# Mutations in an antibody Fv modelled against a 4Fe-4S dicluster protein

The target was a 4Fe-4S dicluster domain-containing protein from *Hydrogenophaga*.

Target sequence: MASPESRKALPVIDPARCTGCGWCVGVCPPRVLSLHAVPDWQKKSHLDDAAGCTGCARCAVRCPFDAIAMRRIPDPPPGC

Starting Fv, numbered sequentially along each chain: VH: QVQLQQSDAELVKPGASVKISCKASGYTFTNNNMHWAKQKPEQGLEWIGYIRPYNGYTKYNEKFKGKATLTADKSSSTAYMQLNSLTSEDSAVYFCKRSLYGHWGQGTTLTVSS VL: DIQMTQSPASLSVSVGETVTITCRASENIYYNLAWYQQKQGKSPQLLVYAADNLEDGVPSRFSGSGSGTQYSLKINSLQSEDFGSYYCQHHDFDLSTFGGGTRLEIK

Folding the sequences together gives this model.
């Protein structure tokens, strides 16, 4: 893994692709993902604790609906 | 174990259509997207699109819209890809694959010859 | 549309050498890149996902790196079973683009 803070890869869940199947919750070793209720009696995966995420990408690789991509957050621009 | 068994190689004439099958076993067919890819000799891989067997939703690479049609039969756990208006440019090996990072079928060779 | 340019197209090397294969994207792809190995007559097999994560069961002599628009697969101390073709794949969730491939041949 690269830097411990802003440069680690974090899962981004696309709610339109996510079916709420829960596979990502089960495969996440630090258990930083959960299902959150959304309208129309649906549940979608959500990253609850970004600081606890190790960036291992198991959630993205194991998502059967291809709803998760890992993103690394770039450094903020200077002077912001 | 997870297995994707594709239909046999096809030899067809230009202008015809072909339907390639991909029978899934070892997992719940409706709980995964099914992707398709094309591989021409010496030209590498192209992503065609996917189907979500649960509800029939499809998404296609723009290059293959109108060329490929993806369907799925939940009762037989089988995904299909129909290729229309075949030309020699459609000669390739076609793969199905379970989700983006999942298992691949063995490939189906399509030869379009006049 | 994102284009993936993979280089080199082919490479002739000896067992024990170190090899680097590169993929360049037409725009920032934010580590959404995988590497595959394909033996002749076989289906592709995943080696690396999310740019630098090694798939379970893949030997540690394989490694991925990169950021932004440029990504690399490195094979240290190449073994005879490593010869074959290698492809990068960019994916944005369920959308996908492959690189042109690299054929790795024994010298």
């Amino acid at each position: 893994m690269a830097s411990p803070e802003s440069r680690k890869a974090l899962p981004v869940i696309d709610p339109a692709r996510c079916t709420g199947c829960g596979w990502c919750v089960g495969v996440c070793p630090p258990r930083v993902l959960s299902l959150h209720a959304v309208p129309d009696w649906q549940k979608k995966s959500h990253l609850d604790d970004a600081a606890g995420c190790t960036g291992c990408a198991r959630c993205a690789v194991r998502c059967p609906f291809d709803a998760i991509a890992m993103r690394r957050i770039p450094d903020p621009p200077p002077g912001c | 174990q997870v297995q994707l068994q594709q239909s046999d190689a096809e030899l067809v004439k230009p202008g015809a259509s072909v339907k390639i099958s991909c029978k899934a076993s070892g997992y719940t067919f409706t709980n995964n997207n099914m992707h398709w890819a094309k591989q021409k000799p010496e030209q590498g891989l192209e992503w065609i699109g996917y189907i979500r067997p649960y509800n029939g939703y499809t998404k296609y690479n723009e290059k293959f819209k109108g060329k490929a049609t993806l369907t799925a039969d939940k009762s037989s756990s089988t995904a299909y890809m129909q290729l229309n208006s075949l030309t020699s440019e459609d000669s390739a090996v076609y793969f199905c694959k379970r989700s983006l990072y999942g298992h691949w079928g063995q490939g189906t060779t399509l030869t379009v010859s006049s | 549309d994102i284009q993936m340019t993979q280089s080199p197209a082919s490479l002739s090397v000896s067992v024990g050498e170190t090899v680097t294969i590169t993929c360049r994207a037409s725009e920032n792809i934010y580590y959404n890149l995988a590497w595959y190995q394909q033996k002749q007559g076989k289906s592709p097999q995943l080696l690396v996902y999310a740019a630098d994560n090694l798939e379970d069961g893949v030997p540690s002599r394989f490694s991925g790196s990169g950021s932004g628009t440029q990504y690399s697969l490195k094979i240290n101390s190449l073994q005879s079973e490593d010869f074959g073709s290698y492809y990068c794949q960019h994916h944005d969730f369920d959308l996908s683009t492959f690189g042109g491939g690299t054929r790795l041949e024994i010298k």

All structures and outcomes below were computed, and no affinity was measured.

## The heavy-chain loops and the light-chain periphery

VH Asn33Leu, in CDR-H1, was classified as affinity-reducing in the prediction. The asparagine had lain against target Phe65 and hydrogen-bonded to Asp66 and the backbones of Pro64 and Phe65. The variant could not be placed reliably, plausibly because leucine, though similar in size, has no side-chain amide to serve these polar partners.

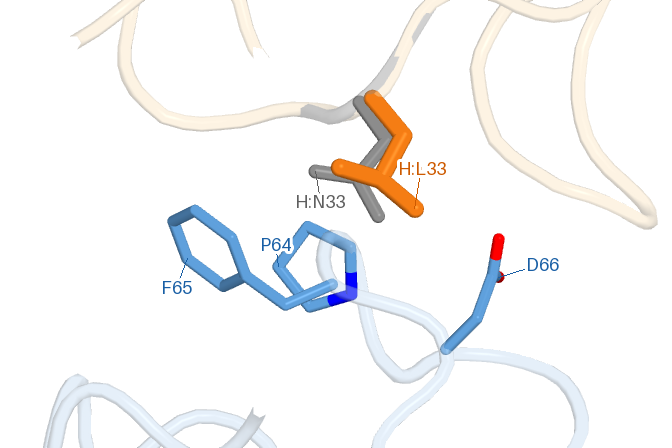
VH Asn33Leu beside target Pro64, Phe65 and Asp66, with the old side chain gray, the new one orange and target residues blue. Dashes in these pictures mark polar contacts in a single prediction; the text follows the consensus of the predictions, so the two can differ.

Between the baseline and VL Asp56Glu, neither was predicted to be the better binder. This CDR-L2 aspartate only grazed target Arg62, and the longer glutamate found no lasting partner, so the mutation was not retained.

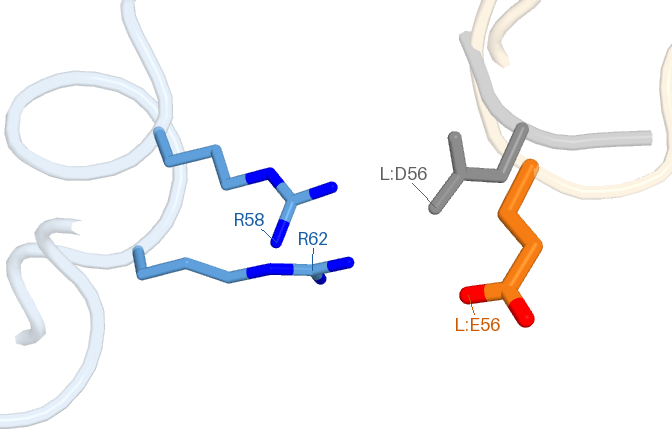
VL Asp56Glu with target Arg58 and Arg62.

Once VH Ser99Ala/Leu100Tyr and VL Tyr49Gly were introduced together, the predicted interaction weakened. In CDR-H3, Ser99 had hydrogen-bonded to the backbone of target Pro64, and the Leu100 backbone to Asp66, while framework Tyr49 covered target Ala57 and Val61. No dependable complex emerged, and the loss could not be assigned to any one mutation.

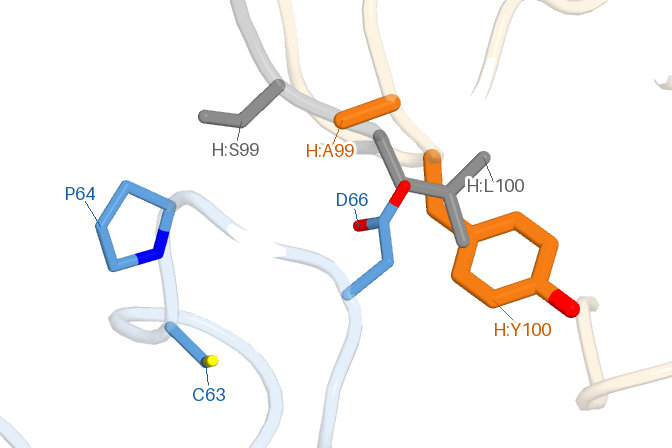
VH Ser99Ala/Leu100Tyr with target Cys63, Pro64 and Asp66.

VL Tyr30Asp, in CDR-L1, appeared to leave predicted affinity higher, and the variant became the baseline. Like the tyrosine, the aspartate rested against target Arg71, and elsewhere VL Glu55 gained a salt bridge to target Arg62. An acid probably suited the neighbourhood of Arg71 and Arg72, although it formed no salt bridge itself.

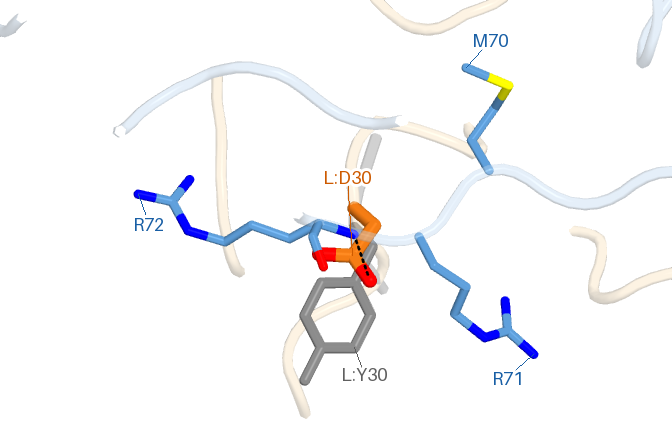
VL Tyr30Asp with target Met70, Arg71 and Arg72, the old binder laid onto the new pose.

VH Asn33Lys was classed as strongly affinity-reducing by prediction, and its placement on the target was uncertain. Lysine might have been expected to pair with target Asp66, but, as with leucine, the likely problem was the loss of a compact amide able to bond to both Asp66 and the adjoining backbone.

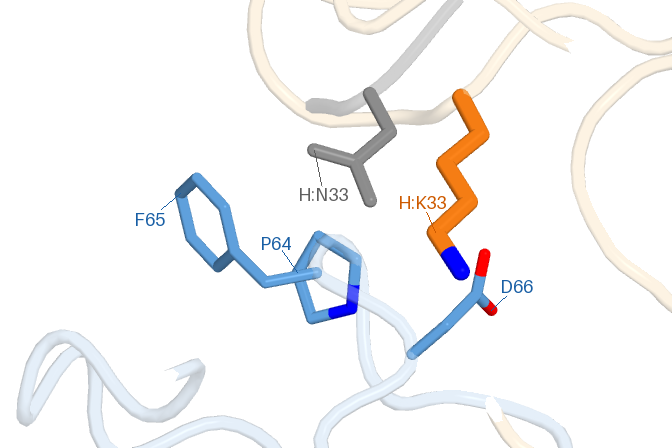
VH Asn33Lys with target Pro64, Phe65 and Asp66.

Of the baseline and VH Leu100Gly, the better predicted binder was the variant, which was carried forward. The backbone hydrogen bond to target Asp66 disappeared, and glycine only brushed Val61, Arg62 and Cys63. Meanwhile, VH Tyr101 moved from target Val61 to Trp23 and Arg62. Removing the side chain may have let CDR-H3 settle more comfortably.

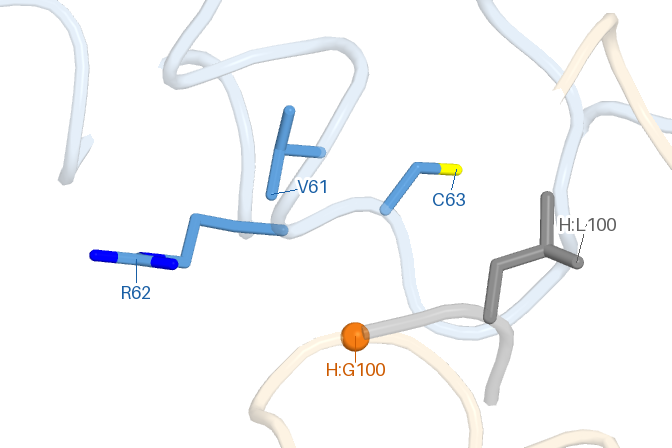
VH Leu100Gly with target Val61, Arg62 and Cys63, the old binder laid onto the new pose.

## The light-chain face and adjoining CDR-H3

With VH Ser99Gly and VL Tyr49Arg/Phe93Tyr in place, the modelled interaction weakened sharply. Gly99 gave up the contact with target Pro64, and VH Tyr101 returned to Val61. Arg49 hydrogen-bonded to the backbone of target Cys56 but brought a positive charge close to Arg58. In CDR-L3, Tyr93 kept the phenylalanine's contacts with target Asp14, Arg17 and Ala67 to Ala69, adding a hydrogen bond to the Val12 backbone. Repulsion and lost packing may have outweighed the new bonds, but the effects were not separated.

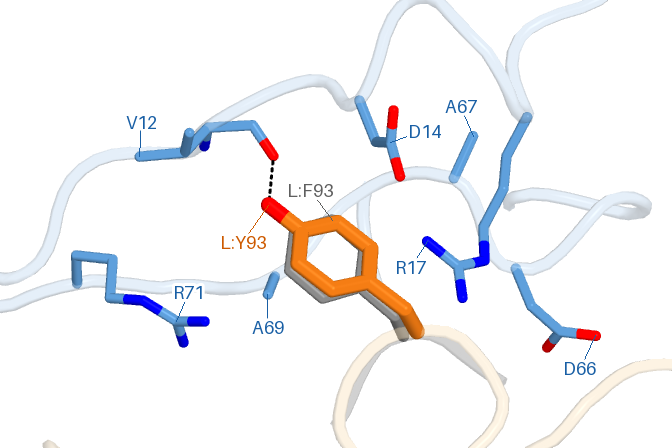
VL Phe93Tyr with target Val12, Asp14, Arg17, Asp66, Ala67, Ala69 and Arg71.

VL Asn32Tyr, in CDR-L1, seemed to leave expected affinity far lower. The asparagine's hydrogen bond to the backbone of target Met70 gave way to ring packing against Ala60, Ala69 and Met70, and VL Asp94 lost its packing against target Arg17. This suggested that a small polar group suited the site better than a bulky ring.

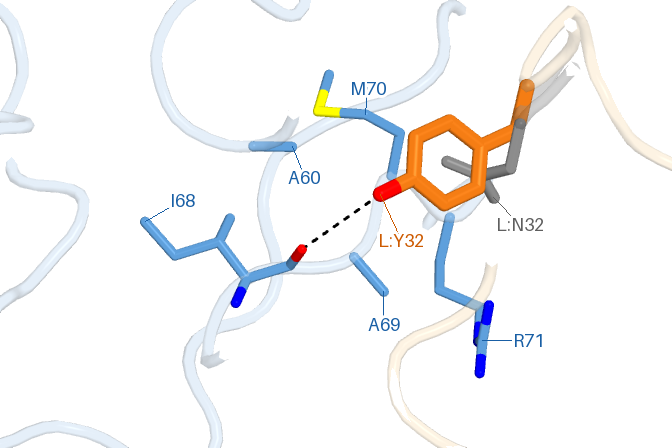
VL Asn32Tyr with target Ala60, Ile68, Ala69, Met70 and Arg71.

The combination of VH Gly100Arg and VL Tyr49Lys/Glu55Gly was predicted to be strongly affinity-reducing. Arg100 formed a salt bridge with target Asp66 and hydrogen bonds to the backbones of Asp66 and Ile68. However, Lys49 kept only Val61 of the tyrosine's target partners, Gly55 lost the salt bridge to Arg62, and VH Tyr101 left Trp23 and Arg62. Whatever the arginine contributed, it did not rescue the combination.

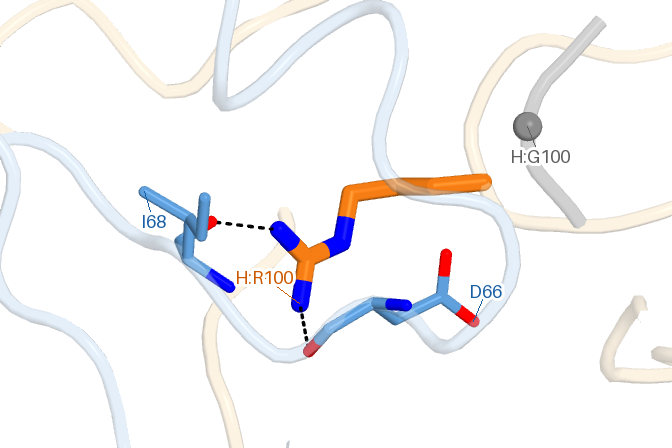
VH Gly100Arg with target Asp66 and Ile68, the old binder laid onto the new pose.

## The surface around target Pro64 and its flanks

Set against the baseline, VH Asn32Phe/Tyr54Asp/Tyr101Phe was the better computed binder, and all three mutations were retained. Phe32 kept the asparagine's contact with target Pro64 and also reached Trp23. In CDR-H2, Asp54 just skimmed target Phe65, where the tyrosine had lacked a stable partner. Phe101 lost Trp23 and only grazed Arg62. An aromatic ring spanning proline and tryptophan was an attractive explanation, but no variant tested it alone.

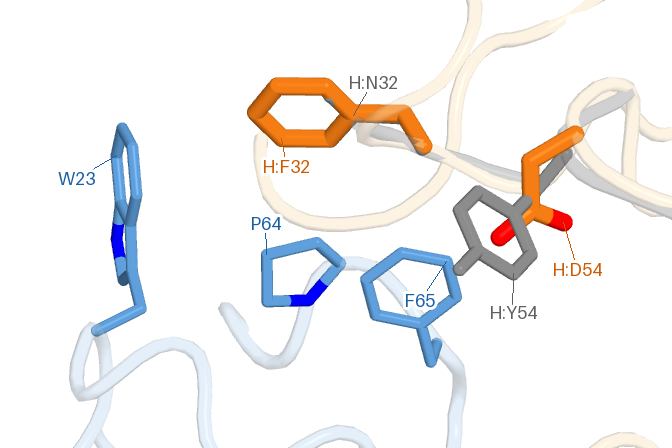
VH Asn32Phe/Tyr54Asp with target Trp23, Pro64 and Phe65.

Once VH Asn33Asp was introduced, the predicted interaction became much weaker. Aspartate preserved the main-chain bond to target Pro64 and the packing against Phe65, and gained a salt bridge to Arg17. Yet it lost the hydrogen bonds to Asp66 and the Phe65 backbone, and set a negative charge beside Asp66. Since shape was nearly unchanged, the result, together with leucine and lysine, pointed to a need for the neutral, hydrogen-donating amide.

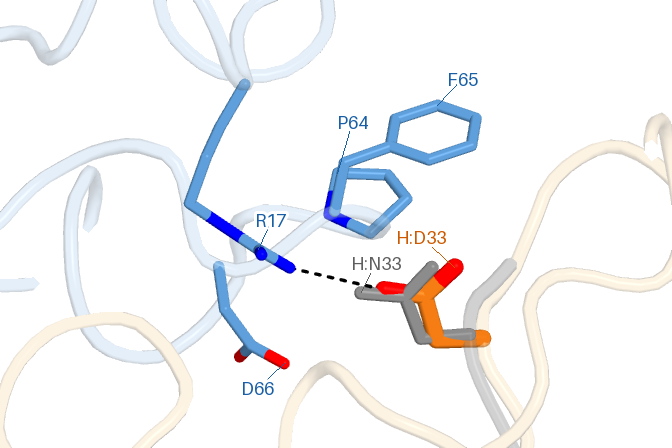
VH Asn33Asp with target Arg17, Pro64, Phe65 and Asp66.

VH Phe101Leu with VL Tyr31Met/Asn32Asp appeared to lower predicted affinity. Leu101 settled against target Val61, and Met31 traded a marginal contact with target Arg7 for equally faint ones with Gly55 and Ala57. Asp32 lost the hydrogen bond to the Met70 backbone, and VL Asn53 lost its bond to the Cys56 backbone. The loss at Met70 echoed Asn32Tyr, though here it was only one possible cause.

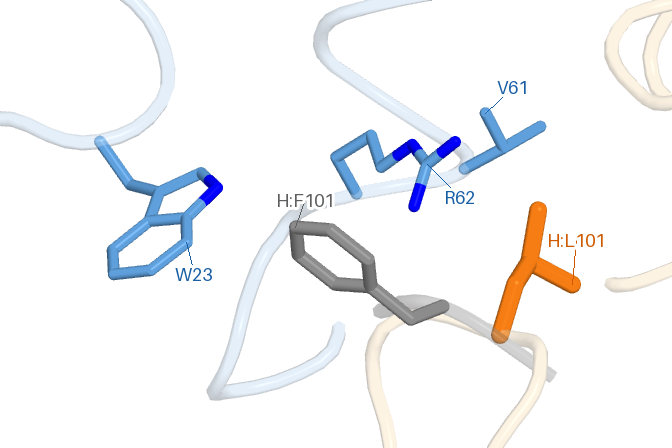
VH Phe101Leu with target Trp23, Val61 and Arg62.

VH Ser99Asp fell into the strongly affinity-reducing class of predictions. Serine had nestled against target Pro64, whereas aspartate lost that contact and lay near Asp66. Hydrogen bonds gained elsewhere, including one from VL His91 to Asp66, did not compensate. As at VH position 33, crowding two carboxylates together was the likely penalty.

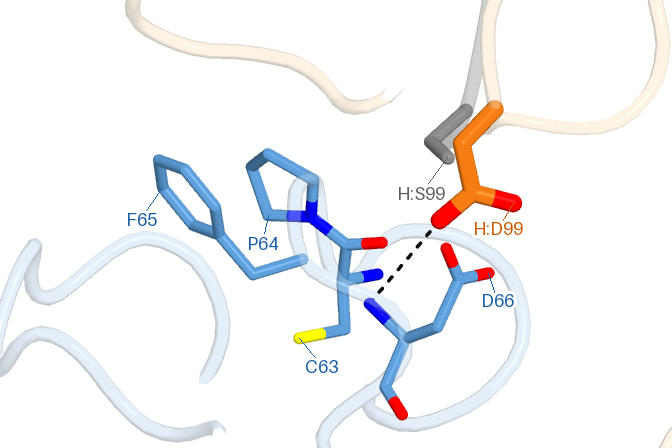
VH Ser99Asp with target Cys63, Pro64, Phe65 and Asp66.

## CDR-L3 and the heavy-chain contacts at target Phe65

Neither the baseline nor VL Asp92Gln was clearly the better predicted binder, and the baseline was kept. The salt bridge to target Arg71 was replaced by packing against Ala69, while VL His91 gained a hydrogen bond to Asp66 and VL Tyr49 lost one to Arg58. Either the salt bridge contributed little or the new contacts offset its loss.

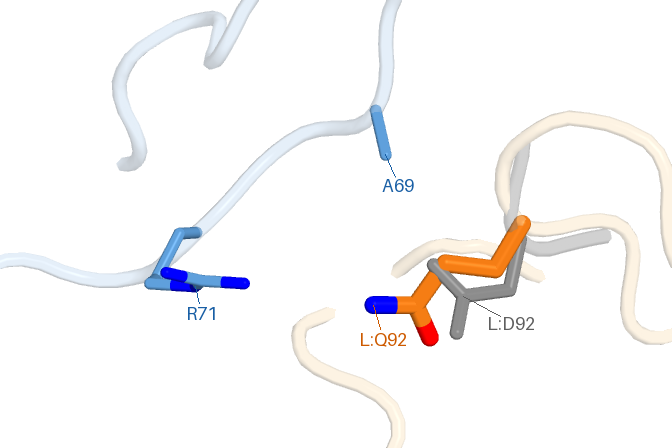
VL Asp92Gln with target Ala69 and Arg71.

With VH Asn31Ile/Asn33Pro/Arg52Gln, the modelled interaction weakened greatly, and no trustworthy arrangement of the complex was found. Asn31 had been at the fringe of target Pro64 and Phe65, and Arg52 had leaned on Phe65. Proline at position 33 lacked both the side-chain amide and a backbone NH, making it a likely contributor, although the other mutations could not be excluded.

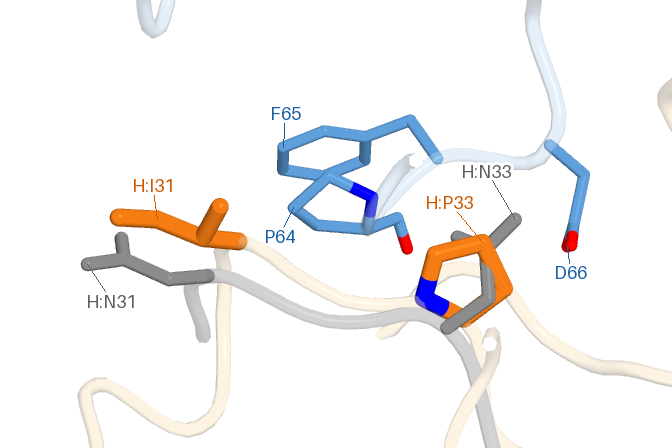
VH Asn31Ile/Asn33Pro with target Pro64, Phe65 and Asp66, the variant laid onto the earlier design's pose.

## What the predictions favored

The best design combined VH Asn32Phe/Tyr54Asp/Leu100Gly/Tyr101Phe with VL Tyr30Asp. It was predicted to bind far better than the starting Fv, although its interface was modelled with only moderate confidence.

Final sequences: VH: QVQLQQSDAELVKPGASVKISCKASGYTFTNFNMHWAKQKPEQGLEWIGYIRPDNGYTKYNEKFKGKATLTADKSSSTAYMQLNSLTSEDSAVYFCKRSGFGHWGQGTTLTVSS VL: DIQMTQSPASLSVSVGETVTITCRASENIDYNLAWYQQKQGKSPQLLVYAADNLEDGVPSRFSGSGSGTQYSLKINSLQSEDFGSYYCQHHDFDLSTFGGGTRLEIK

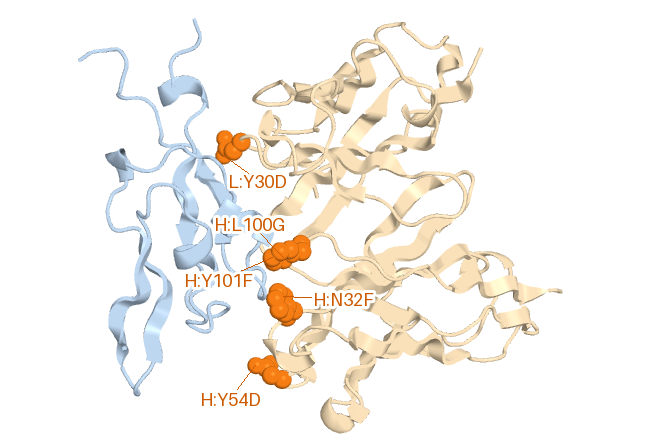
The whole final complex, with the target pale blue, the binder pale orange and side chains that differ from the start as orange spheres.

At the target loop from Pro64 to Asp66, the predictions favored neutral hydrogen-bonding side chains: above all VH Asn33, accompanied by His35 at Asp66 and the small Ser99 against Pro64. Glycine was preferred to leucine at VH 100, and an aromatic VH 32 bridging target Pro64 and Trp23 was favored as part of a combination.

On the light chain, they favored an asparagine at VL 32 for the Met70 backbone and an acid at VL 30 near Arg71 and Arg72. The best design also held VL Phe93 against target Val12 and Ala67 to Ala69, Tyr49 against Arg58 and Val61, and Glu55 and Asp94 in salt bridges with Arg62 and Arg17, although none of these was tested alone. VL 56 and 92 each tolerated the replacement tried.

The predictions disfavored replacing VH Asn33, placing acids beside target Asp66, putting a bulky ring at VL 32, and combinations that removed VL Tyr49. A new salt bridge or hydrogen bond was not in itself enough to raise predicted affinity.